Biochemist: The target is bacterial acyl carrier protein: MTNLTRDDVLQTVRRLIVEVVGDDLDMTGPIELATSFGRDLELESIEFVALAEKLQQHYGDAVDFTAWLADKDLDEIIALTVGDLVEYIAACRS

The starting nanobody, numbered sequentially along its chain, is: EVQLVESGGGLVQAGDSLRLSCTASGRILGHQLMAWFRQAPGKEREFVSVILAALDIIDYADSVRGRFSISADSAKNTVYLQMNSLKPEDTAVYYCAVTSGGFGALGRGLGAYDHWGQGTQVTVSS

Predicted starting complex, target first:
């Protein structure tokens, strides 16, 4: 079920990104695993926080995004991709 | 209309500690990048540390890592810089800065920050 779980997570991540960014997303192209939050989506700090809060609410106690981010420096966080997030969530799967 | 006021600077001896505070006059929700920069005489302003408090994202310049610690108190709308094991090389005017702008834009770069405090002088004698 690992591939199906990753597909479900990717679909959820895409939906929540759309909720945070809105109509401006049509100008950025498709959201794929290689898409970076900072470089490709160019999220504002407020938007990145909002996305993390929506994901935490969706997955509940199965994940801990604050803990996951805490071991990363700012350069690593700026370079995070949708794929990095999907893999983290899939590894935590509940 | 955010105004930032730094405090806590002063004259200390090498090896001493100081804690700087940066208090915002408006409400800050912890969703903004807040940073400390410093400028030594005759040098360019340089990054010291950054925090995004809502997600506990913290980073430091290599020159201060292990000696300085950044933190925030959302209830007081204040960011702190705890400076331990101070060296004469740490002598500078320290500036607080904030932005809610592009997360992927260089959080270490001066151009990323929209609002700046007036600065507080830290002098470390040998």
């Amino acid at each position: 079920m690992t591939n199906l779980t990753r597909d479900d997570v990717l679909q959820t991540v895409r939906r929540l990104i759309v909720e945070v960014v809105g109509d401006d997303l049509d100008m950025t192209g498709p959201i794929e695993l290689a898409t970076s939050f900072g470089r490709d989506l160019e999220l504002e700090s407020i938007e990145f926080v909002a996305l993390a809060e929506k994901l935490q609410q969706h997955y509940g106690d199965a994940v801990d995004f604050t803990a996951w981010l805490a071991d990363k420096d700012l350069d690593e966080i700026i370079a995070l991709t949708v794929g990095d997030l999907v893999e983290y969530i899939a590894a935590c799967r509940s | 209309e955010v105004q930032l006021v730094e405090s806590g600077g002063g004259l200390v001896q090498a090896g001493d500690s100081l804690r700087l505070s940066c208090t915002a006059s408006g409400r800050i929700l912890g969703h903004q990048l807040m940073a400390w920069f410093r400028q030594a005489p005759g040098k360019e302003r340089e990054f010291v540390s950054v925090i995004l408090a809502a997600l506990d994202i913290i980073d430091y310049a290599d020159s201060v890592r292990g000696r300085f610690s950044i933190s925030a108190d959302s209830a007081k709308n204040t960011v702190y810089l705890q400076m331990n094991s101070l060296k004469p090389e740490d002598t500078a005017v320290y500036y607080c800065a904030v932005t809610s702008g592009g997360f992927g834009a260089l959080g270490r770069g001066l151009g990323a920050y929209d609002h700046w405090g007036q600065g507080t002088q830290v002098t470390v004698s040998s």

Structural biologist: Every structure and binding outcome here comes from computation rather than experiment.

Biochemist: In the binder's CDR2, L52 rests on target S45 and V49, and D56 on target T66. Does L52D+D56E weaken the interaction?

Structural biologist: Yes, the predicted interaction is far weaker, with no reliable binding pose. A charge against nonpolar V49 is probably costly, though the mutations aren't separated. The start remains the working design.

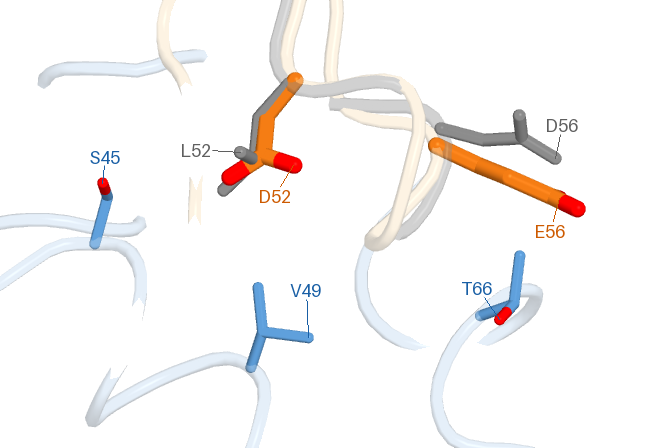
L52D+D56E laid onto the earlier pose near target S45, V49 and T66, with old side chains gray, new ones orange and target residues blue. Throughout, dashed lines are the polar contacts of just the one model drawn; the text follows the consensus of the predictions, so the two can differ.

Biochemist: In CDR3, F103 contacts target E44, S45, F48 and I77 and shares a backbone hydrogen bond with L43, while G104 grazes target G38, L43 and I78. Is F103L+G104F expected to increase affinity?

Structural biologist: Yes, an increase is expected, and this becomes the working design. L103 keeps only target S45 and F48, but F104 meets target F37, G38, L43, F48, I77 and I78. The ring probably fills a hydrophobic patch better from its new position.

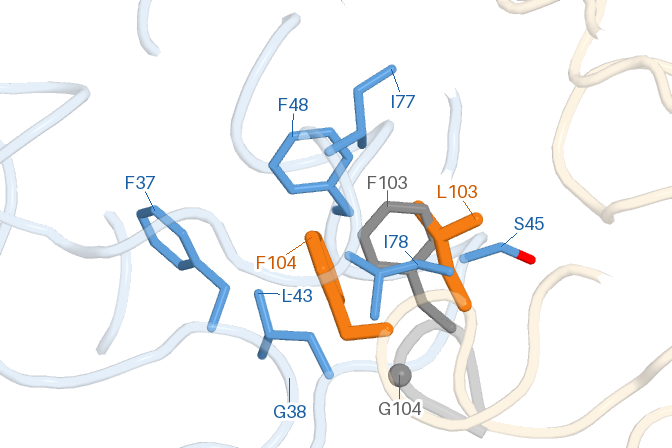
F103L+G104F with target F37, G38, L43, F48, I77 and I78.

Biochemist: Binder S100 now brushes target E44, and L103 lies against target S45 and F48. I'm worried S100N+L103G might wreck binding. Should I be?

Structural biologist: No, predicted binding is about the same, and the working design stands. N100 finds no consistent partner, G103 skims target E42, L43 and E44, and binder F104 loses target F37 and G38. Binder I57 reaches target F48, perhaps compensating.

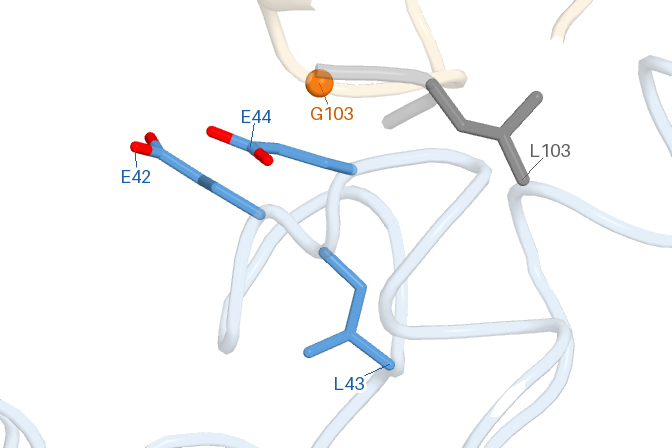
L103G near target E42, L43 and E44, with the old binder laid onto the new pose.

Biochemist: In CDR2, V50 hardly reaches target L74, and L52 contacts target V49. How does binding shift, if at all, with V50E+L52R?

Structural biologist: It shifts sharply downward in the prediction, with no dependable pose, so both are dropped. Each puts a charge beside a nonpolar target residue, where losing its surrounding water would probably go unrewarded.

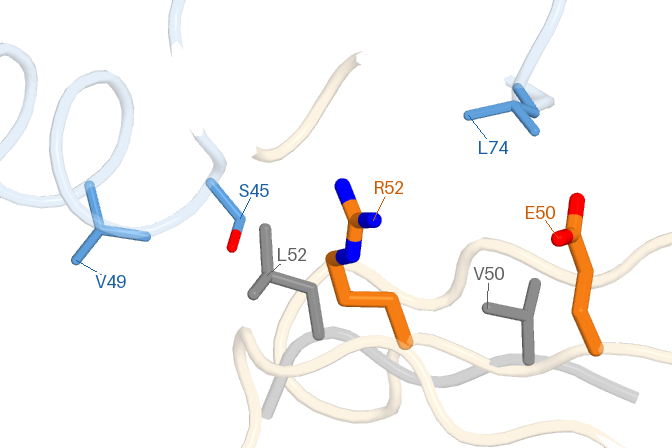
V50E+L52R with target S45, V49 and L74.

Biochemist: In CDR3, G101 skims target E44 and S45, and L106 has no lasting contact. Is G101R+L106D harmful or helpful?

Structural biologist: It is predicted to help and joins the working design. R101 lies against target E44, and D106 against target I78. Binder L103 gains target I77, while binder R108 meets target L74 and forms a salt bridge with D75. Arginine plausibly suits this acidic surface, but the scattered gains suggest the loop also resettles, and neither mutation can take sole credit.

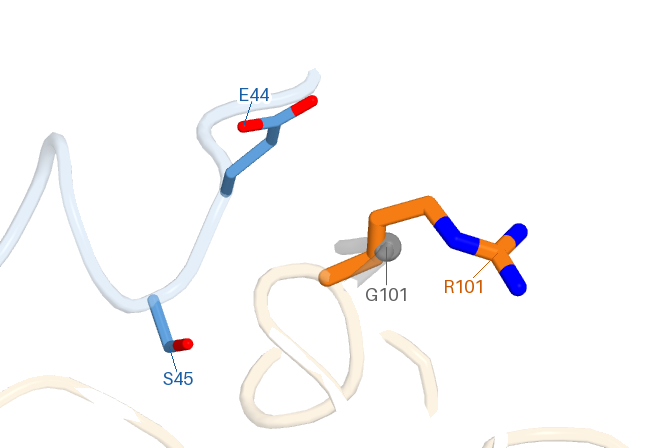
G101R beside target E44 and S45.

Biochemist: In CDR2, L52 touches target S45 and V49, and D59 touches target L74. Does L52M+D59L weaken the interaction?

Structural biologist: Yes, the modelled interaction weakens greatly, so neither is kept. L59 still meets target L74, but M52 only grazes leucine's partners. Binder H31 loses a hydrogen bond to target E53, and binder S100 leaves target I46. Methionine is uncharged, so leucine's shape may matter too, though D59L could share the blame.

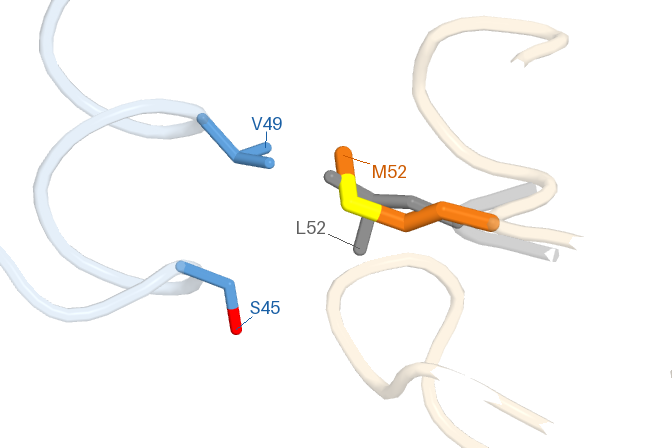
L52M beside target S45 and V49.

Biochemist: In CDR3, S100 hydrogen-bonds through its backbone to target S45 and touches I46, while R101 meets target E44. Is S100K+R101L expected to increase affinity?

Structural biologist: No real change is expected, and the working design stays. Both new residues merely brush the target around E44 and S45. Lysine may replace arginine's charge, but the contacts don't explain why the lost hydrogen bonds cost so little.

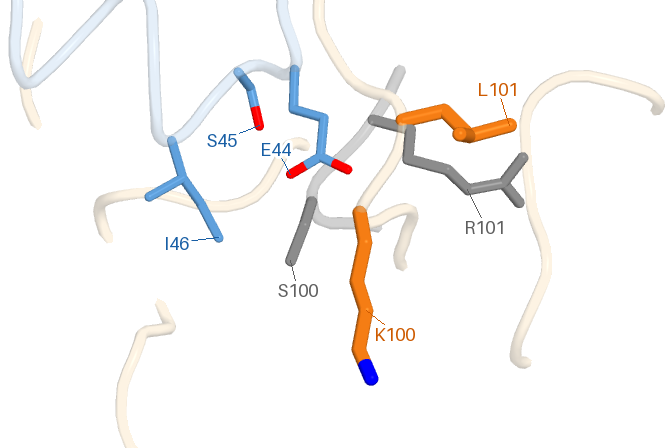
S100K+R101L with target E44, S45 and I46.

Biochemist: Binder R101 touches target E44, and F104 covers the patch around target F37, L43 and F48. Should I worry about R101S+F104W?

Structural biologist: Yes, binding is predicted to worsen, so we discard it. W104 keeps the ring's partners and adds a hydrogen bond to target L43's backbone, but S101 hardly reaches target E44. Binder I57 and D106 lose target L69 and I78, respectively. The larger ring may nudge its neighbors, or the lost charge may matter.

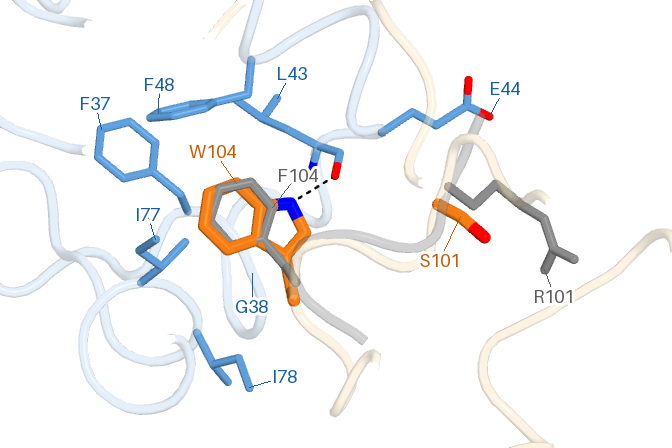
R101S+F104W with target F37, L43, E44, F48 and I78.

Biochemist: H31 in CDR1 touches target V49 and hydrogen-bonds to E53, and binder D56 meets target T66. How does binding respond to H31Y+D56L?

Structural biologist: Predicted binding holds level, so neither is adopted. Y31 trades the hydrogen bond for contact with target I46, perhaps an even exchange, and L56 still meets target T66.

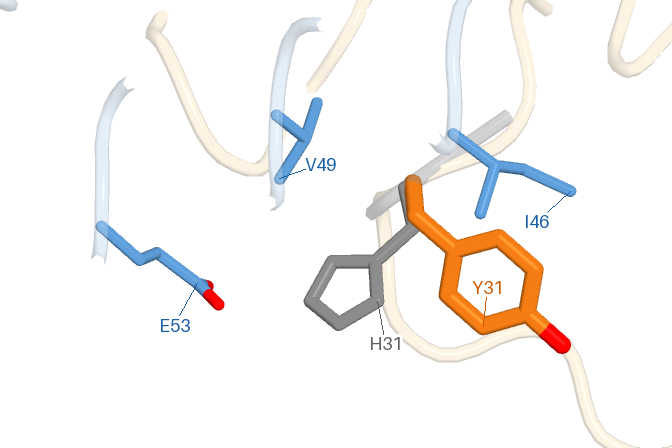
H31Y with target I46, V49 and E53.

Biochemist: In CDR3, R101 meets target E44, and L103 meets target S45, F48 and I77. Does R101T+L103V harm or help?

Structural biologist: It is computed to harm the complex and is set aside. T101 still touches target E44. V103 makes a backbone hydrogen bond to target S45 but loses F48 and I77. Since glycine was tolerated at 103 earlier, short reach alone is an incomplete explanation. Valine's branching or the missing arginine may contribute.

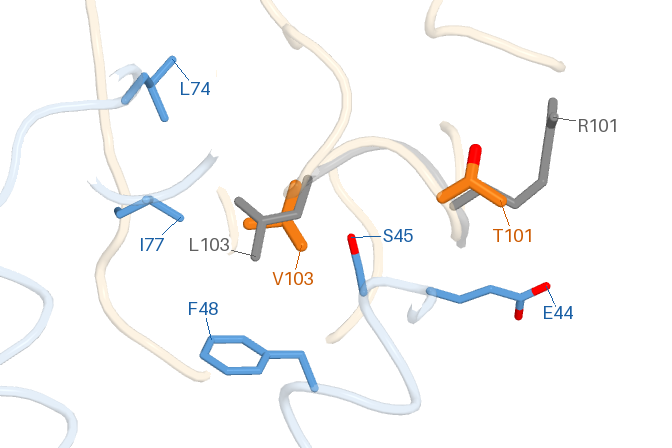
R101T+L103V with target E44, S45, F48 and I77.

Biochemist: In CDR2, V50 grazes target L74, and I57 contacts target L69 and I77. Does V50H+I57L weaken the interaction?

Structural biologist: Yes, severely in the prediction, so the working design is unchanged. H50 has no stable contact, and L57 keeps only target L69. Binder D59, S100 and D106 also lose contacts. As with glutamate, a larger polar residue at 50 may disturb the binder's own packing, though neither was tested alone.

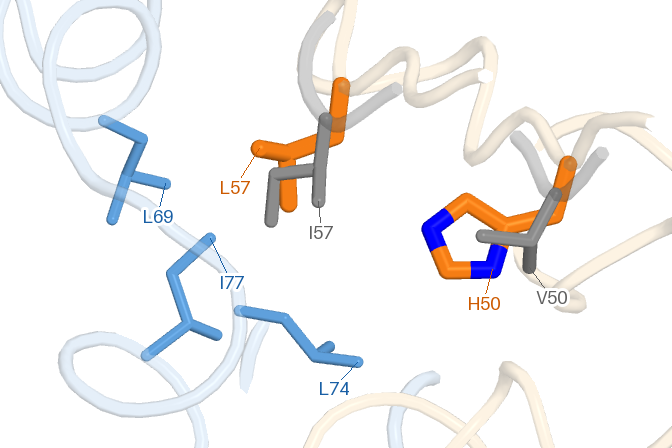
V50H+I57L with target L69, L74 and I77.

Biochemist: Binder H31 contacts target V49 and E53, while G107 in CDR3 just reaches target L74. Is H31A+G107P expected to increase affinity?

Structural biologist: Yes, an increase is expected, and both enter the working design. A31 gives up target E53 but lies against I46 and V49, with a backbone hydrogen bond to S45. P107 settles on target L74. Alanine may let CDR1 sit closer and proline may stiffen CDR3, though their shares are unknown.

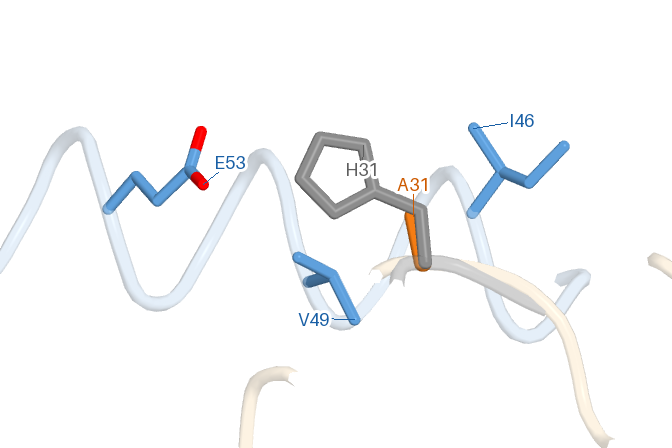
H31A with target I46, V49 and E53.

Biochemist: L29 in CDR1 has no regular partner, and binder D56 touches target T66. Could L29S+D56R wreck binding?

Structural biologist: The prediction leaves binding much as it was, and we keep neither. S29 stays out of contact, and R56 still meets target T66. Tolerating a charge reversal suggests 56 is fairly exposed.

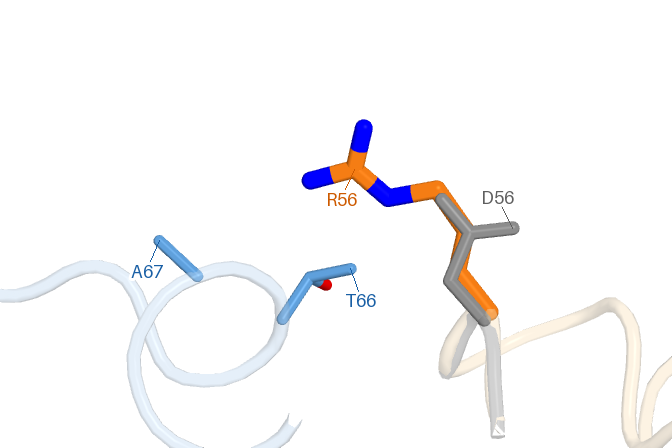
D56R beside target T66 and A67.

Biochemist: L55 in CDR2 contacts target F48, V49, A52 and L69, and binder R101 meets target E44. Which way does L55V+R101G shift binding?

Structural biologist: Downward, by prediction, so it isn't retained. V55 loses target F48 and A52, and G101 only skims the surface. Valine is probably too short for this hydrophobic spot, although removing arginine may also cost something.

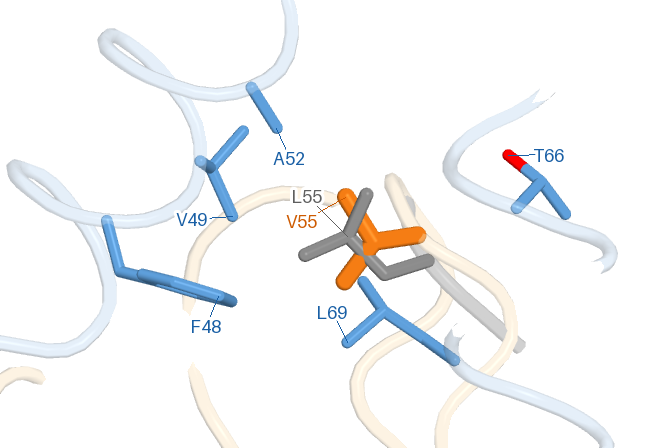
L55V with target F48, V49, A52 and L69.

Biochemist: In CDR1, Q32 touches target I46, and L33 touches target S45. Is Q32Y+L33P harmful or helpful?

Structural biologist: It is predicted to be roughly neutral, and the working design stands. Both keep their partners, suggesting loose side-chain requirements. Binder S100 loses its hold on target S45 and I46, again without evident cost.

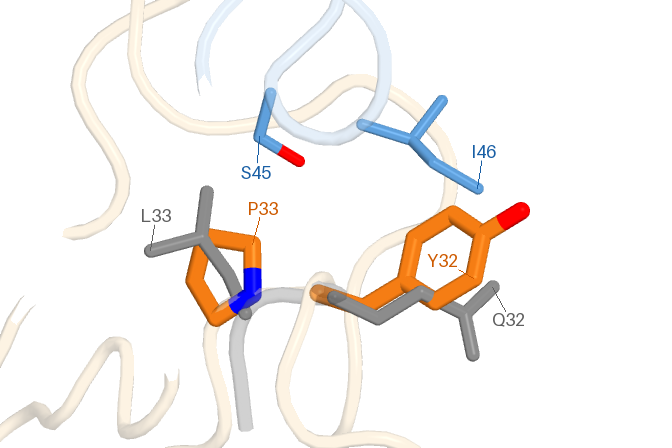
Q32Y+L33P with target S45 and I46.

Biochemist: Binder D56 meets target T66, and A112 in CDR3 makes no persistent contact. Does D56R+A112V weaken the interaction?

Structural biologist: No, the modelled interaction is essentially unaffected, and neither is carried forward. Neither new residue holds a contact, so the touch on target T66 seems dispensable.

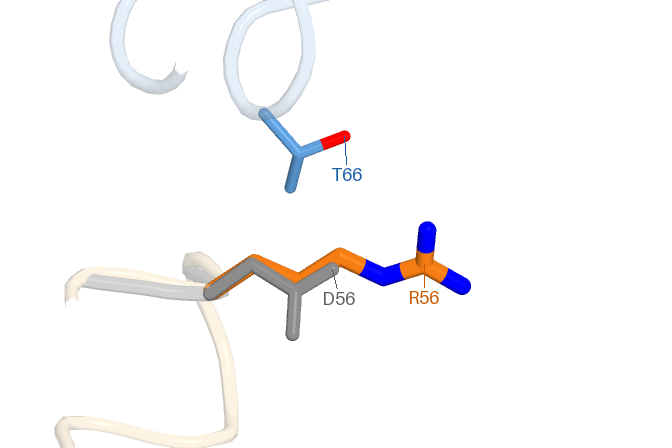
D56R near target T66.

Biochemist: Which design comes out best?

Structural biologist: The one carrying H31A+G101R+F103L+G104F+L106D+G107P. Its predicted binding is far better than the start's, with moderate confidence in the interface. Its sequence is: EVQLVESGGGLVQAGDSLRLSCTASGRILGAQLMAWFRQAPGKEREFVSVILAALDIIDYADSVRGRFSISADSAKNTVYLQMNSLKPEDTAVYYCAVTSRGLFADPRGLGAYDHWGQGTQVTVSS

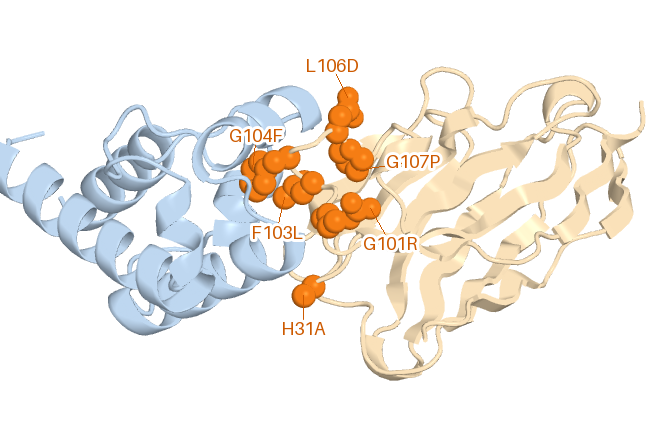
The final complex, with the target pale blue, the binder pale orange and side chains differing from the start as orange spheres.

Biochemist: What does this target want from a binder?

Structural biologist: The predictions favor hydrophobic coverage of its helices. That means phenylalanine at binder 104 against target F37, L43, F48 and I78, with binder L52 on target V49, L55 reaching target F48 and A52, and I57 on target L69 and I77. They also favor alanine at 31 and proline at 107, along with D106 and positive charge near target E44 and D75, supplied by binder R101 and R108. Binder positions 29, 32, 33, 56, 100 and 112 appear permissive.

The predictions argue against replacing binder L52, putting larger polar residues at 50, shortening 55, or removing the positive charge around 101. Because every mutant carries a pair of mutations, each single-position preference remains an inference.